# Reading a nanobody interface against ribosomal protein uL22

The target is large ribosomal subunit protein uL22: MIQKNKNFATAKAKSIRVSPRKLNLVASFIRNMKVSEALVQLTFSPKRIAKIVKDCLQSAIANAENNLGLDIDRLIITKATVGKSVVMKRIMPRAKGRATRINKFFSNLYITVTEKEDN

The starting nanobody, numbered sequentially rather than by an antibody scheme: EVQLVESGGGVVQPGGSLRLSCAASGFTFSEANMYWYRQAAGIERELIAAIFKSGRTGIVDSVKGRFTISRDNSENTMYLQMNSLRAEDTGLYYCARVRIVPAGGRLVPRVVSWGQGTLVTVSS

Modelled complex:
Amino acid sequence: MIQKNKNFATAKAKSIRVSPRKLNLVASFIRNMKVSEALVQLTFSPKRIAKIVKDCLQSAIANAENNLGLDIDRLIITKATVGKSVVMKRIMPRAKGRATRINKFFSNLYITVTEKEDN
Amino acid sequence: EVQLVESGGGVVQPGGSLRLSCAASGFTFSEANMYWYRQAAGIERELIAAIFKSGRTGIVDSVKGRFTISRDNSENTMYLQMNSLRAEDTGLYYCARVRIVPAGGRLVPRVVSWGQGTLVTVSS
């Protein structure tokens, strides 16, 4: 096995105001795709989540090309993972002593693209 | 030389159906990702559907559930089945090959080959 210090690149998007579950649906969808296919697939979704994932993927690709000189046509998304960032737990007061619990989720997104040779 | 030839357009009433075809030559069709674009009057061409070598498809929300993209590698032909047509679907439909290229520090799709287009008119 040939190991190079620089056959992969990562990017991170932090403090995304989307639940980890919703973000992971998109992240898992693109996992193991070629970057060219994933970019096009993400354009078909008008959802804000898809744009966030696309922007993070673009950053990972730029890191791979600009910093490491990797071949864009051979890049595959080998990791697309979601981490929990912050959960804001709020209690909203209501009349007559009742309260409503409100949760606000923030997530982190990590994308790794790896240069793969022909299978 | 690459050639993409669309056919199947025509005039149809709202609610009707059409099936567009894109006959391809000059490249290995089974290895290519193929795309449908449309252009309404006064609007730039927009991507509406893709079919990838992997077998995956993509389609824009505005036509999801009404349009279906498919391919027949033995005939080197891509299809777009259009059901429940609406007046806003009127336009010129193109098949295309696309490459992902650098532009301004980002990667963007760029069409490298267009067909001539086939006209779809939805009118009562």
């Amino acid at each position: 096995m040939i190991q190079k210090n620089k056959n992969f690149a990562t990017a991170k998007a932090k403090s995304i105001r989307v639940s980890p579950r919703k973000l992971n649906l998109v992240a898992s969808f693109i996992r193991n795709m070629k970057v060219s296919e994933a970019l096009v697939q993400l354009t078909f979704s008008p959802k804000r989540i898809a744009k966030i994932v696309k922007d993070c993927l673009q950053s990972a690709i730029a890191n791979a090309e600009n910093n490491l000189g990797l071949d864009i046509d051979r890049l595959i998304i080998t990791k697309a993972t979601v981490g929990k960032s912050v959960v804001m737990k709020r209690i909203m007061p209501r009349a007559k002593g009742r309260a409503t619990r409100i949760n606000k989720f923030f997530s982190n997104l990590y994308i790794t693209v790896t240069e793969k040779e022909d299978n | 030389e690459v050639q993409l030839v669309e056919s199947g357009g025509g005039v149809v009433q709202p609610g009707g159906s059409l099936r567009l075809s894109c006959a391809a030559s000059g490249f290995t069709f089974s290895e290519a990702n193929m795309y449908w674009y449309r252009q309404a009057a006064g609007i730039e061409r927009e991507l509406i559907a893709a079919i990838f070598k992997s077998g995956r498809t993509g389609i824009v929300d505005s036509v999801k559930g009404r349009f279906t993209i498919s391919r027949d590698n033995s005939e080197n032909t891509m299809y777009l089945q259009m059901n429940s047509l609406r007046a806003e679907d009127t336009g010129l439909y193109y098949c295309a090959r696309v490459r992902i290229v650098p532009a301004g520090g980002r990667l963007v799709p760029r069409v490298v080959s267009w067909g001539q287009g086939t006209l779809v008119t939805v009118s009562s």

All structures and binding changes here come from a computational model that evaluates predicted interfaces, and none is measured.

## 1. What happens with F52->H + R106->N?

The pair is predicted to impair binding severely. In the starting binder, F52 in CDR2 rests against target E37, V40 and Q41, while R106 in CDR3 forms a salt bridge with target D55 and touches Q58. The mutant cannot be placed reliably, so its contacts are unknown. Lost hydrophobic surface, lost charge or both could be responsible. The starting sequence remains the working design.

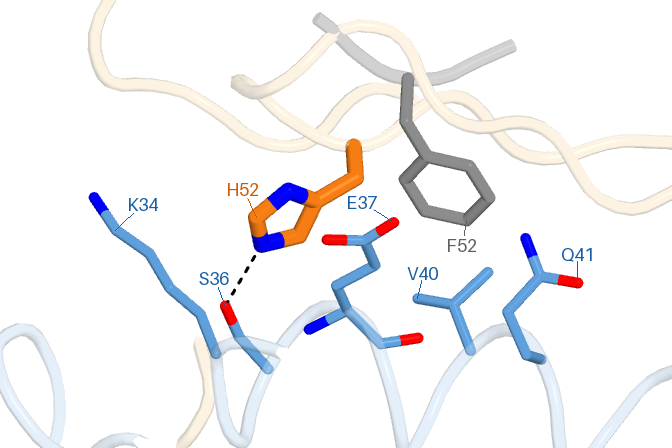
F52->H near target K34, S36, E37, V40 and Q41, with the old side chain in gray, the new one in orange and target residues in blue. Only one of the repeated predictions is pictured each time, with dashes for its possible hydrogen bonds; the description keeps to bonds found in a majority of the models.

## 2. How does CDR3 respond to P102->Y + G105->L?

This combination outperforms the start in silico and becomes the working design. Neither original residue has a steady contact with the target. The new Y102 hydrogen-bonds to target E65 and lies against E65 and I72, a mixed surface that suits a ring with a polar tip. L105 finds no stable partner. Tyrosine looks like the useful mutation, though this step cannot separate the two.

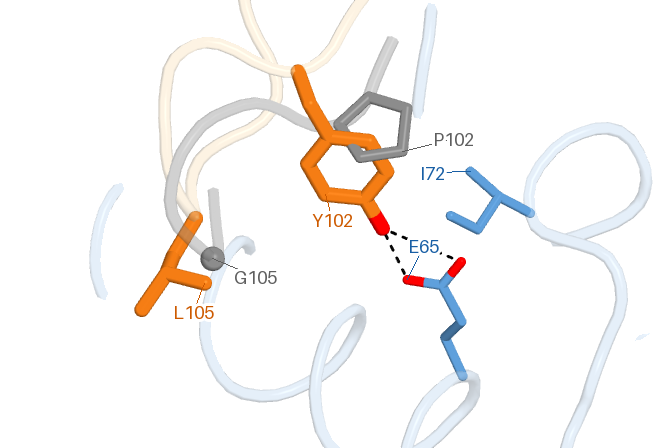
P102->Y + G105->L, shown with target E65 and I72.

## 3. What does I100->F change?

The calculation favors I100->F, and it is carried forward. Isoleucine at this CDR3 position reaches only target S36, whereas phenylalanine also covers L39 and V40. Binder Y102 loses its hydrogen bond to target E65, but burying more hydrophobic helix surface plausibly outweighs that loss.

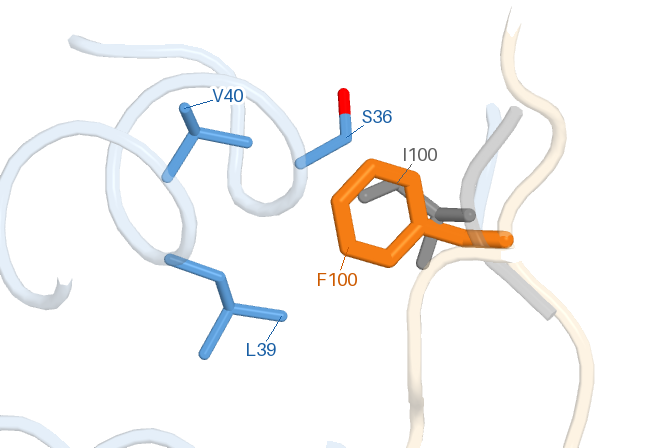
I100->F beside target S36, L39 and V40.

## 4. Leucine or glycine at position 105?

L105->G is expected to enhance affinity, so the original glycine returns to the working design. By now L105 grazes target A62 and N66, and glycine only brushes A62. The larger change is at binder Y102, which gains contact with target I61 and A62 and a hydrogen bond to N66, while binder F100 slips off target L39. A small, flexible residue may let the loop seat its tyrosine better. This also suggests that P102->Y drives the gain in step 2.

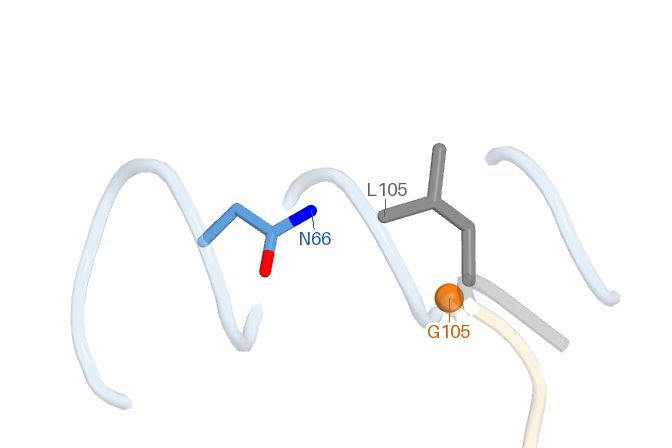
L105->G, shown with target N66.

## 5. How does Y35->E fare in CDR1?

Y35->E underperforms the working design in silico and is dropped. Tyrosine sits against target V40, which glutamate hardly reaches, and a carboxylate is probably a poor neighbor for that nonpolar side chain. Elsewhere, binder K53 approaches the similarly charged target K34. Binder D61 and Y102 lose target P46 and A62 respectively, although binder L107 picks up target S36.

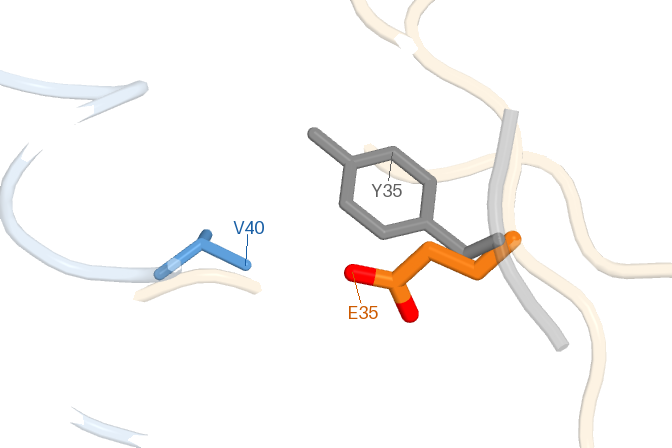
Y35->E next to target V40.

## 6. Does S54->N make a difference?

Predicted binding is essentially unchanged by S54->N, so serine stays. Both residues hydrogen-bond from CDR2 to target E37, suggesting that either small donor will do. Binder K53 again comes near target K34, so that approach alone seems a weak explanation for losses in other steps.

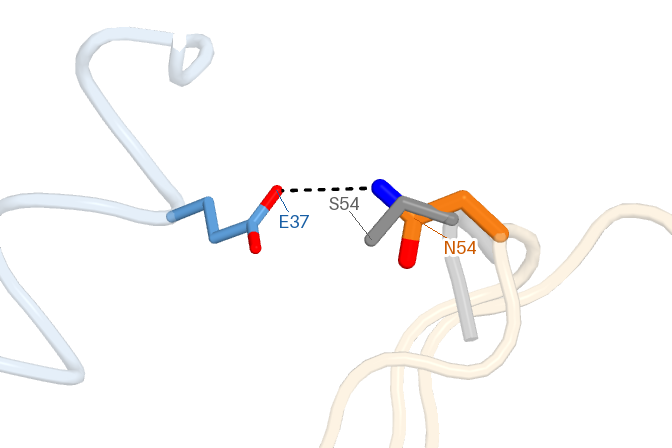
S54->N alongside target E37.

## 7. What comes of F52->L + Y102->M?

Together these mutations are expected to reduce affinity, and neither is kept. L52 holds on to target E37 and V40 but not Q41. M102 retains target I61, E65 and I72, while giving up A62 and N66, hydrogen bond included. Binder K53 also nears target K34. Both replacements are hydrophobic but reach less of the target than the rings do, so either could contribute to the loss.

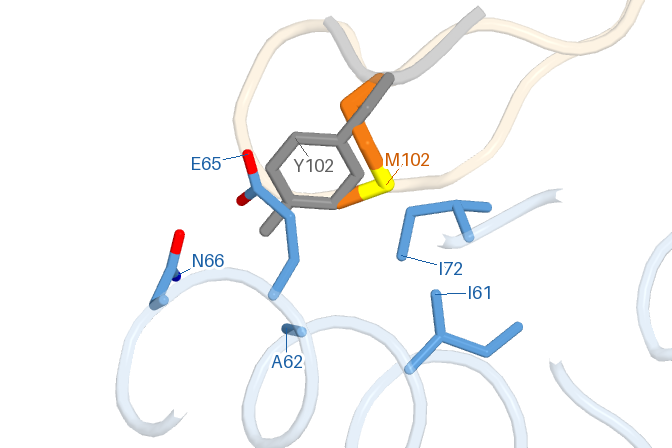
Y102->M among target I61, A62, E65, N66 and I72.

## 8. What about G58->E + Y102->N?

The calculation strongly disfavors this pair, leaving the working design as it is. Binder G58 in CDR2 lies at the fringe of target Q41 and F44, and Y102 spans target I61, A62, E65, N66 and I72. No trustworthy complex emerges for the mutant. Glutamate might crowd a tight spot while asparagine leaves the tyrosine's patch uncovered, but there are no contacts to check this against.

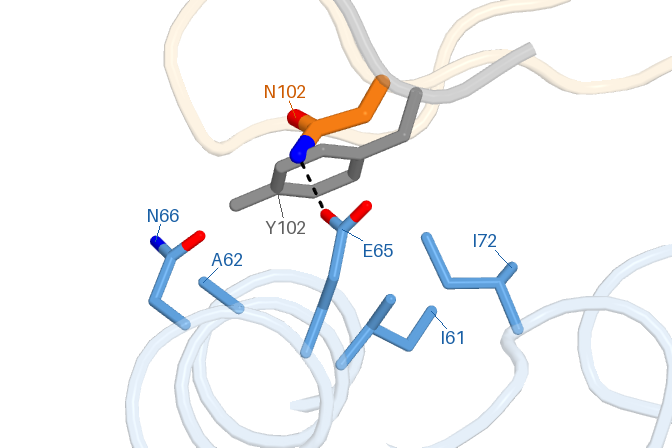
The Y102->N half of the pair, with target I61, A62, E65, N66 and I72.

## 9. What does Y102->N do alone?

On its own, Y102->N is predicted to impair binding and is set aside. Asparagine hydrogen-bonds to target E65 but loses the ring's broad contact and its bond to N66, and binder F100 regains target L39. A hydrogen bond apparently cannot replace that coverage. The loss is smaller than in step 8, which implies that G58->E adds a cost there.

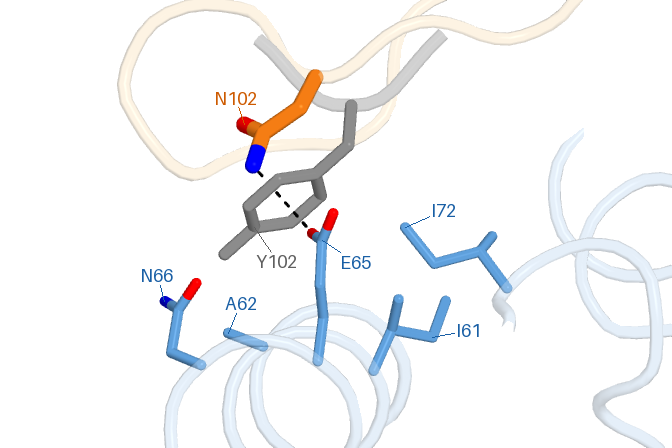
Y102->N as a single mutation, facing target I61, A62, E65, N66 and I72.

## 10. How does L107->W play out?

L107->W is disfavored by the calculation, so leucine remains in CDR3. Leucine nestles among target L39, I61 and I72, with a backbone hydrogen bond to Q58. Tryptophan preserves most of this but trades L39 for E65. Binder F100 picks up target L39, while binder Y102 loses its packing against target I61, A62 and E65. The bulky indole seems to compete with the tyrosine for the same surface.

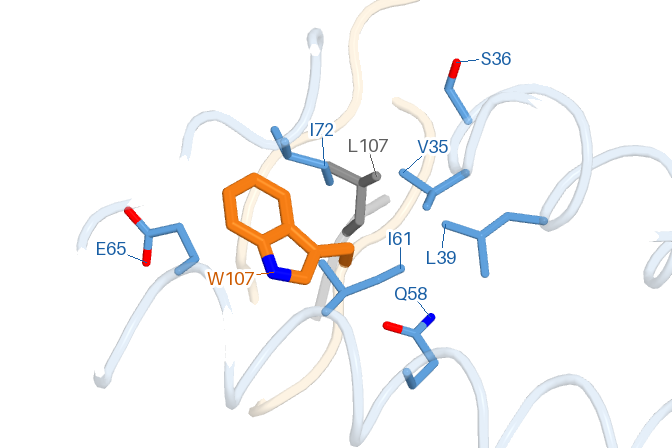
L107->W with target V35, S36, L39, Q58, I61, E65 and I72.

## 11. Phenylalanine or isoleucine at position 52?

In silico, F52->I underperforms, and phenylalanine is retained. Like leucine, isoleucine meets target E37 and V40 but misses Q41. Binder Y35 also loses target V40, while binder F100 gains target L39 and binder K53 nears target K34. Hydrophobicity alone appears insufficient here: the flat ring may both reach farther and help hold Y35 against the target.

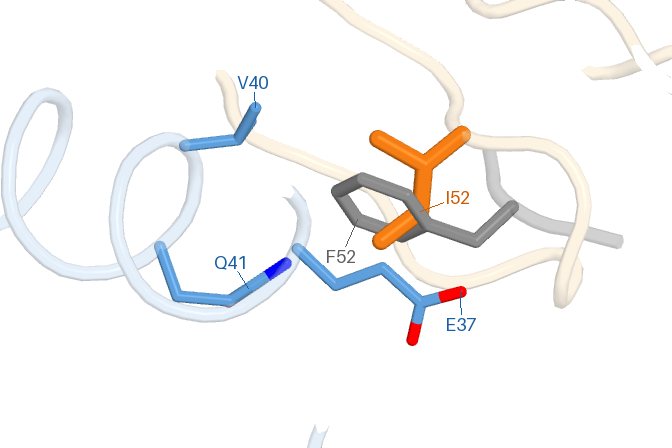
F52->I opposite target E37, V40 and Q41.

## 12. What is the effect of R56->L?

Affinity is expected to fall with R56->L, which is not adopted. This CDR2 arginine leans on target M33 and forms a salt bridge with E37. Leucine touches both but cannot pair with the charge, a likely source of the loss. Binder F52 and D61 also lose their contacts with target Q41 and P46 respectively.

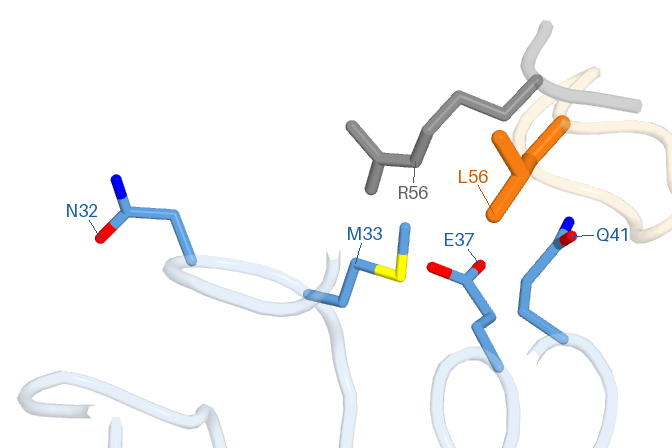
R56->L near target N32, M33, E37 and Q41.

## 13. Where does F52->N lead?

F52->N is predicted to impair binding sharply and is discarded. Asparagine touches and hydrogen-bonds to target E37 but leaves V40 and Q41. Binder Y35 comes off target V40 too, while binder R56 gains target Q41 and binder K53 approaches target K34. The drop exceeds that for isoleucine, plausibly because isoleucine still gives V40 a hydrophobic partner at this position.

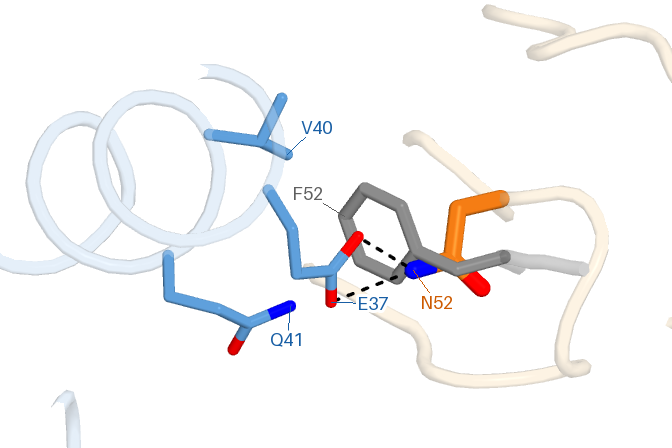
F52->N beside target E37, V40 and Q41.

## 14. Does R106->Y shift the prediction?

R106->Y performs about as well as the working design in silico, and arginine stays. Tyrosine keeps the contact with target Q58 and forfeits the salt bridge to D55. Unlike the bridge made by binder R56, this one appears dispensable, perhaps because water competes for it or the ring compensates.

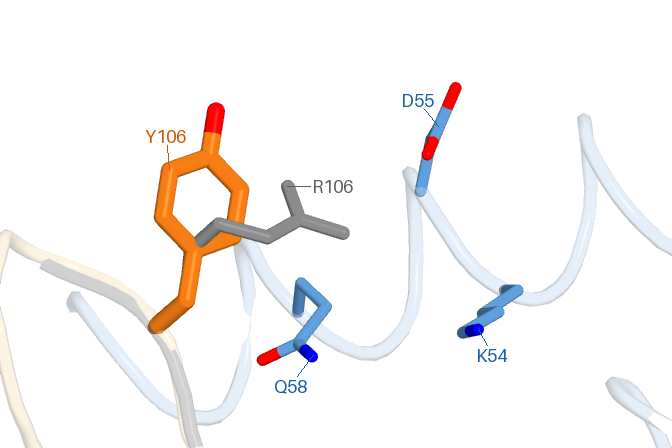
R106->Y with target K54, D55 and Q58.

## 15. How do F52->L + I59->Y behave together?

This CDR2 pair is heavily disfavored by the calculation and goes no further. L52 again keeps target E37 and V40 without Q41, and binder Y35 loses V40. Binder position 59 only skims target F44, whether as isoleucine or tyrosine. Neither mutation is tested alone, and the contacts do not fully explain why the loss is larger than in step 7.

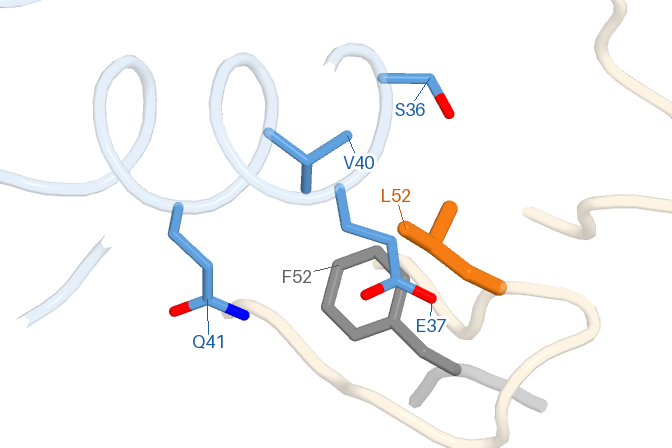
F52->L near target S36, E37, V40 and Q41.

## 16. What follows from F100->N?

F100->N is expected to reduce affinity greatly, so the working design keeps phenylalanine. The ring covers target S36 and V40, whereas asparagine reaches only S36. As at binder position 52, a small polar residue gives up contact with V40, which suggests that burying this valine is central to the interface.

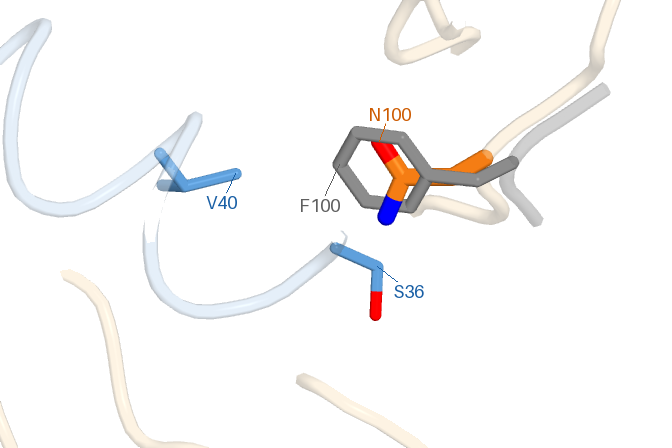
F100->N next to target S36 and V40.

## 17. Arginine or lysine at position 106?

The calculation is indifferent to R106->K, and arginine is kept. Lysine maintains contact with target Q58 but, despite its positive charge, makes no salt bridge to D55. This agrees with step 14 in suggesting that the bridge adds little.

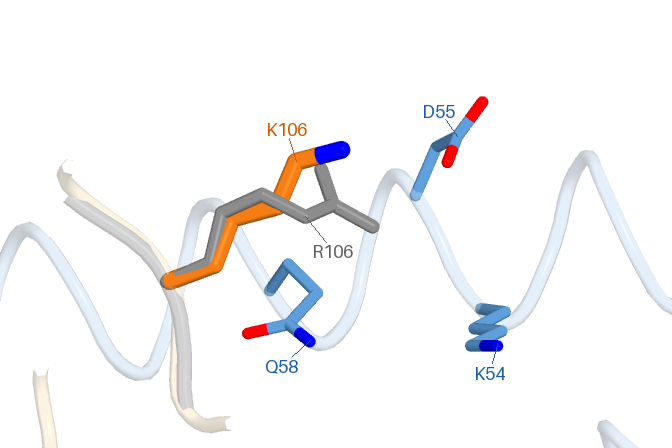
R106->K alongside target K54, D55 and Q58.

## What does uL22 want from a binder?

The best design overall is the one from step 4. It differs from the start by I100->F + P102->Y and is predicted to bind far better, with a confidently modelled interface.

Its sequence is: EVQLVESGGGVVQPGGSLRLSCAASGFTFSEANMYWYRQAAGIERELIAAIFKSGRTGIVDSVKGRFTISRDNSENTMYLQMNSLRAEDTGLYYCARVRFVYAGGRLVPRVVSWGQGTLVTVSS

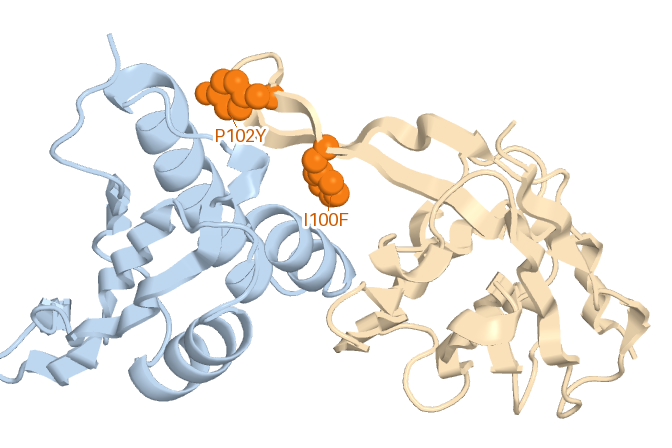
The whole final complex, with the target in pale blue, the binder in pale orange and the side chains from I100->F + P102->Y as orange spheres.

The predictions favor aromatic coverage of two helical patches. Around target V40, they prefer binder Y35, F52 and F100. Around target I61 and I72, they prefer binder Y102, which also hydrogen-bonds to target N66, with leucine at binder position 107 and glycine at 105 apparently leaving it room. Framework residues L47 and V60, with A50 of CDR2, also meet target F44, though no step tests them.

Among polar contacts, the predictions favor keeping binder R56 paired with target E37. Binder position 54 accepts serine or asparagine as its hydrogen-bond donor, and position 106 tolerates arginine, lysine or tyrosine, all of which reach target Q58.

The clearest thing to avoid, by these calculations, is a small polar residue such as asparagine at binder position 52 or 100. Also disfavored are isoleucine at 52, glutamate at 35, leucine at 56, asparagine at 102, extra bulk at 105 or 107, and probably glutamate at 58.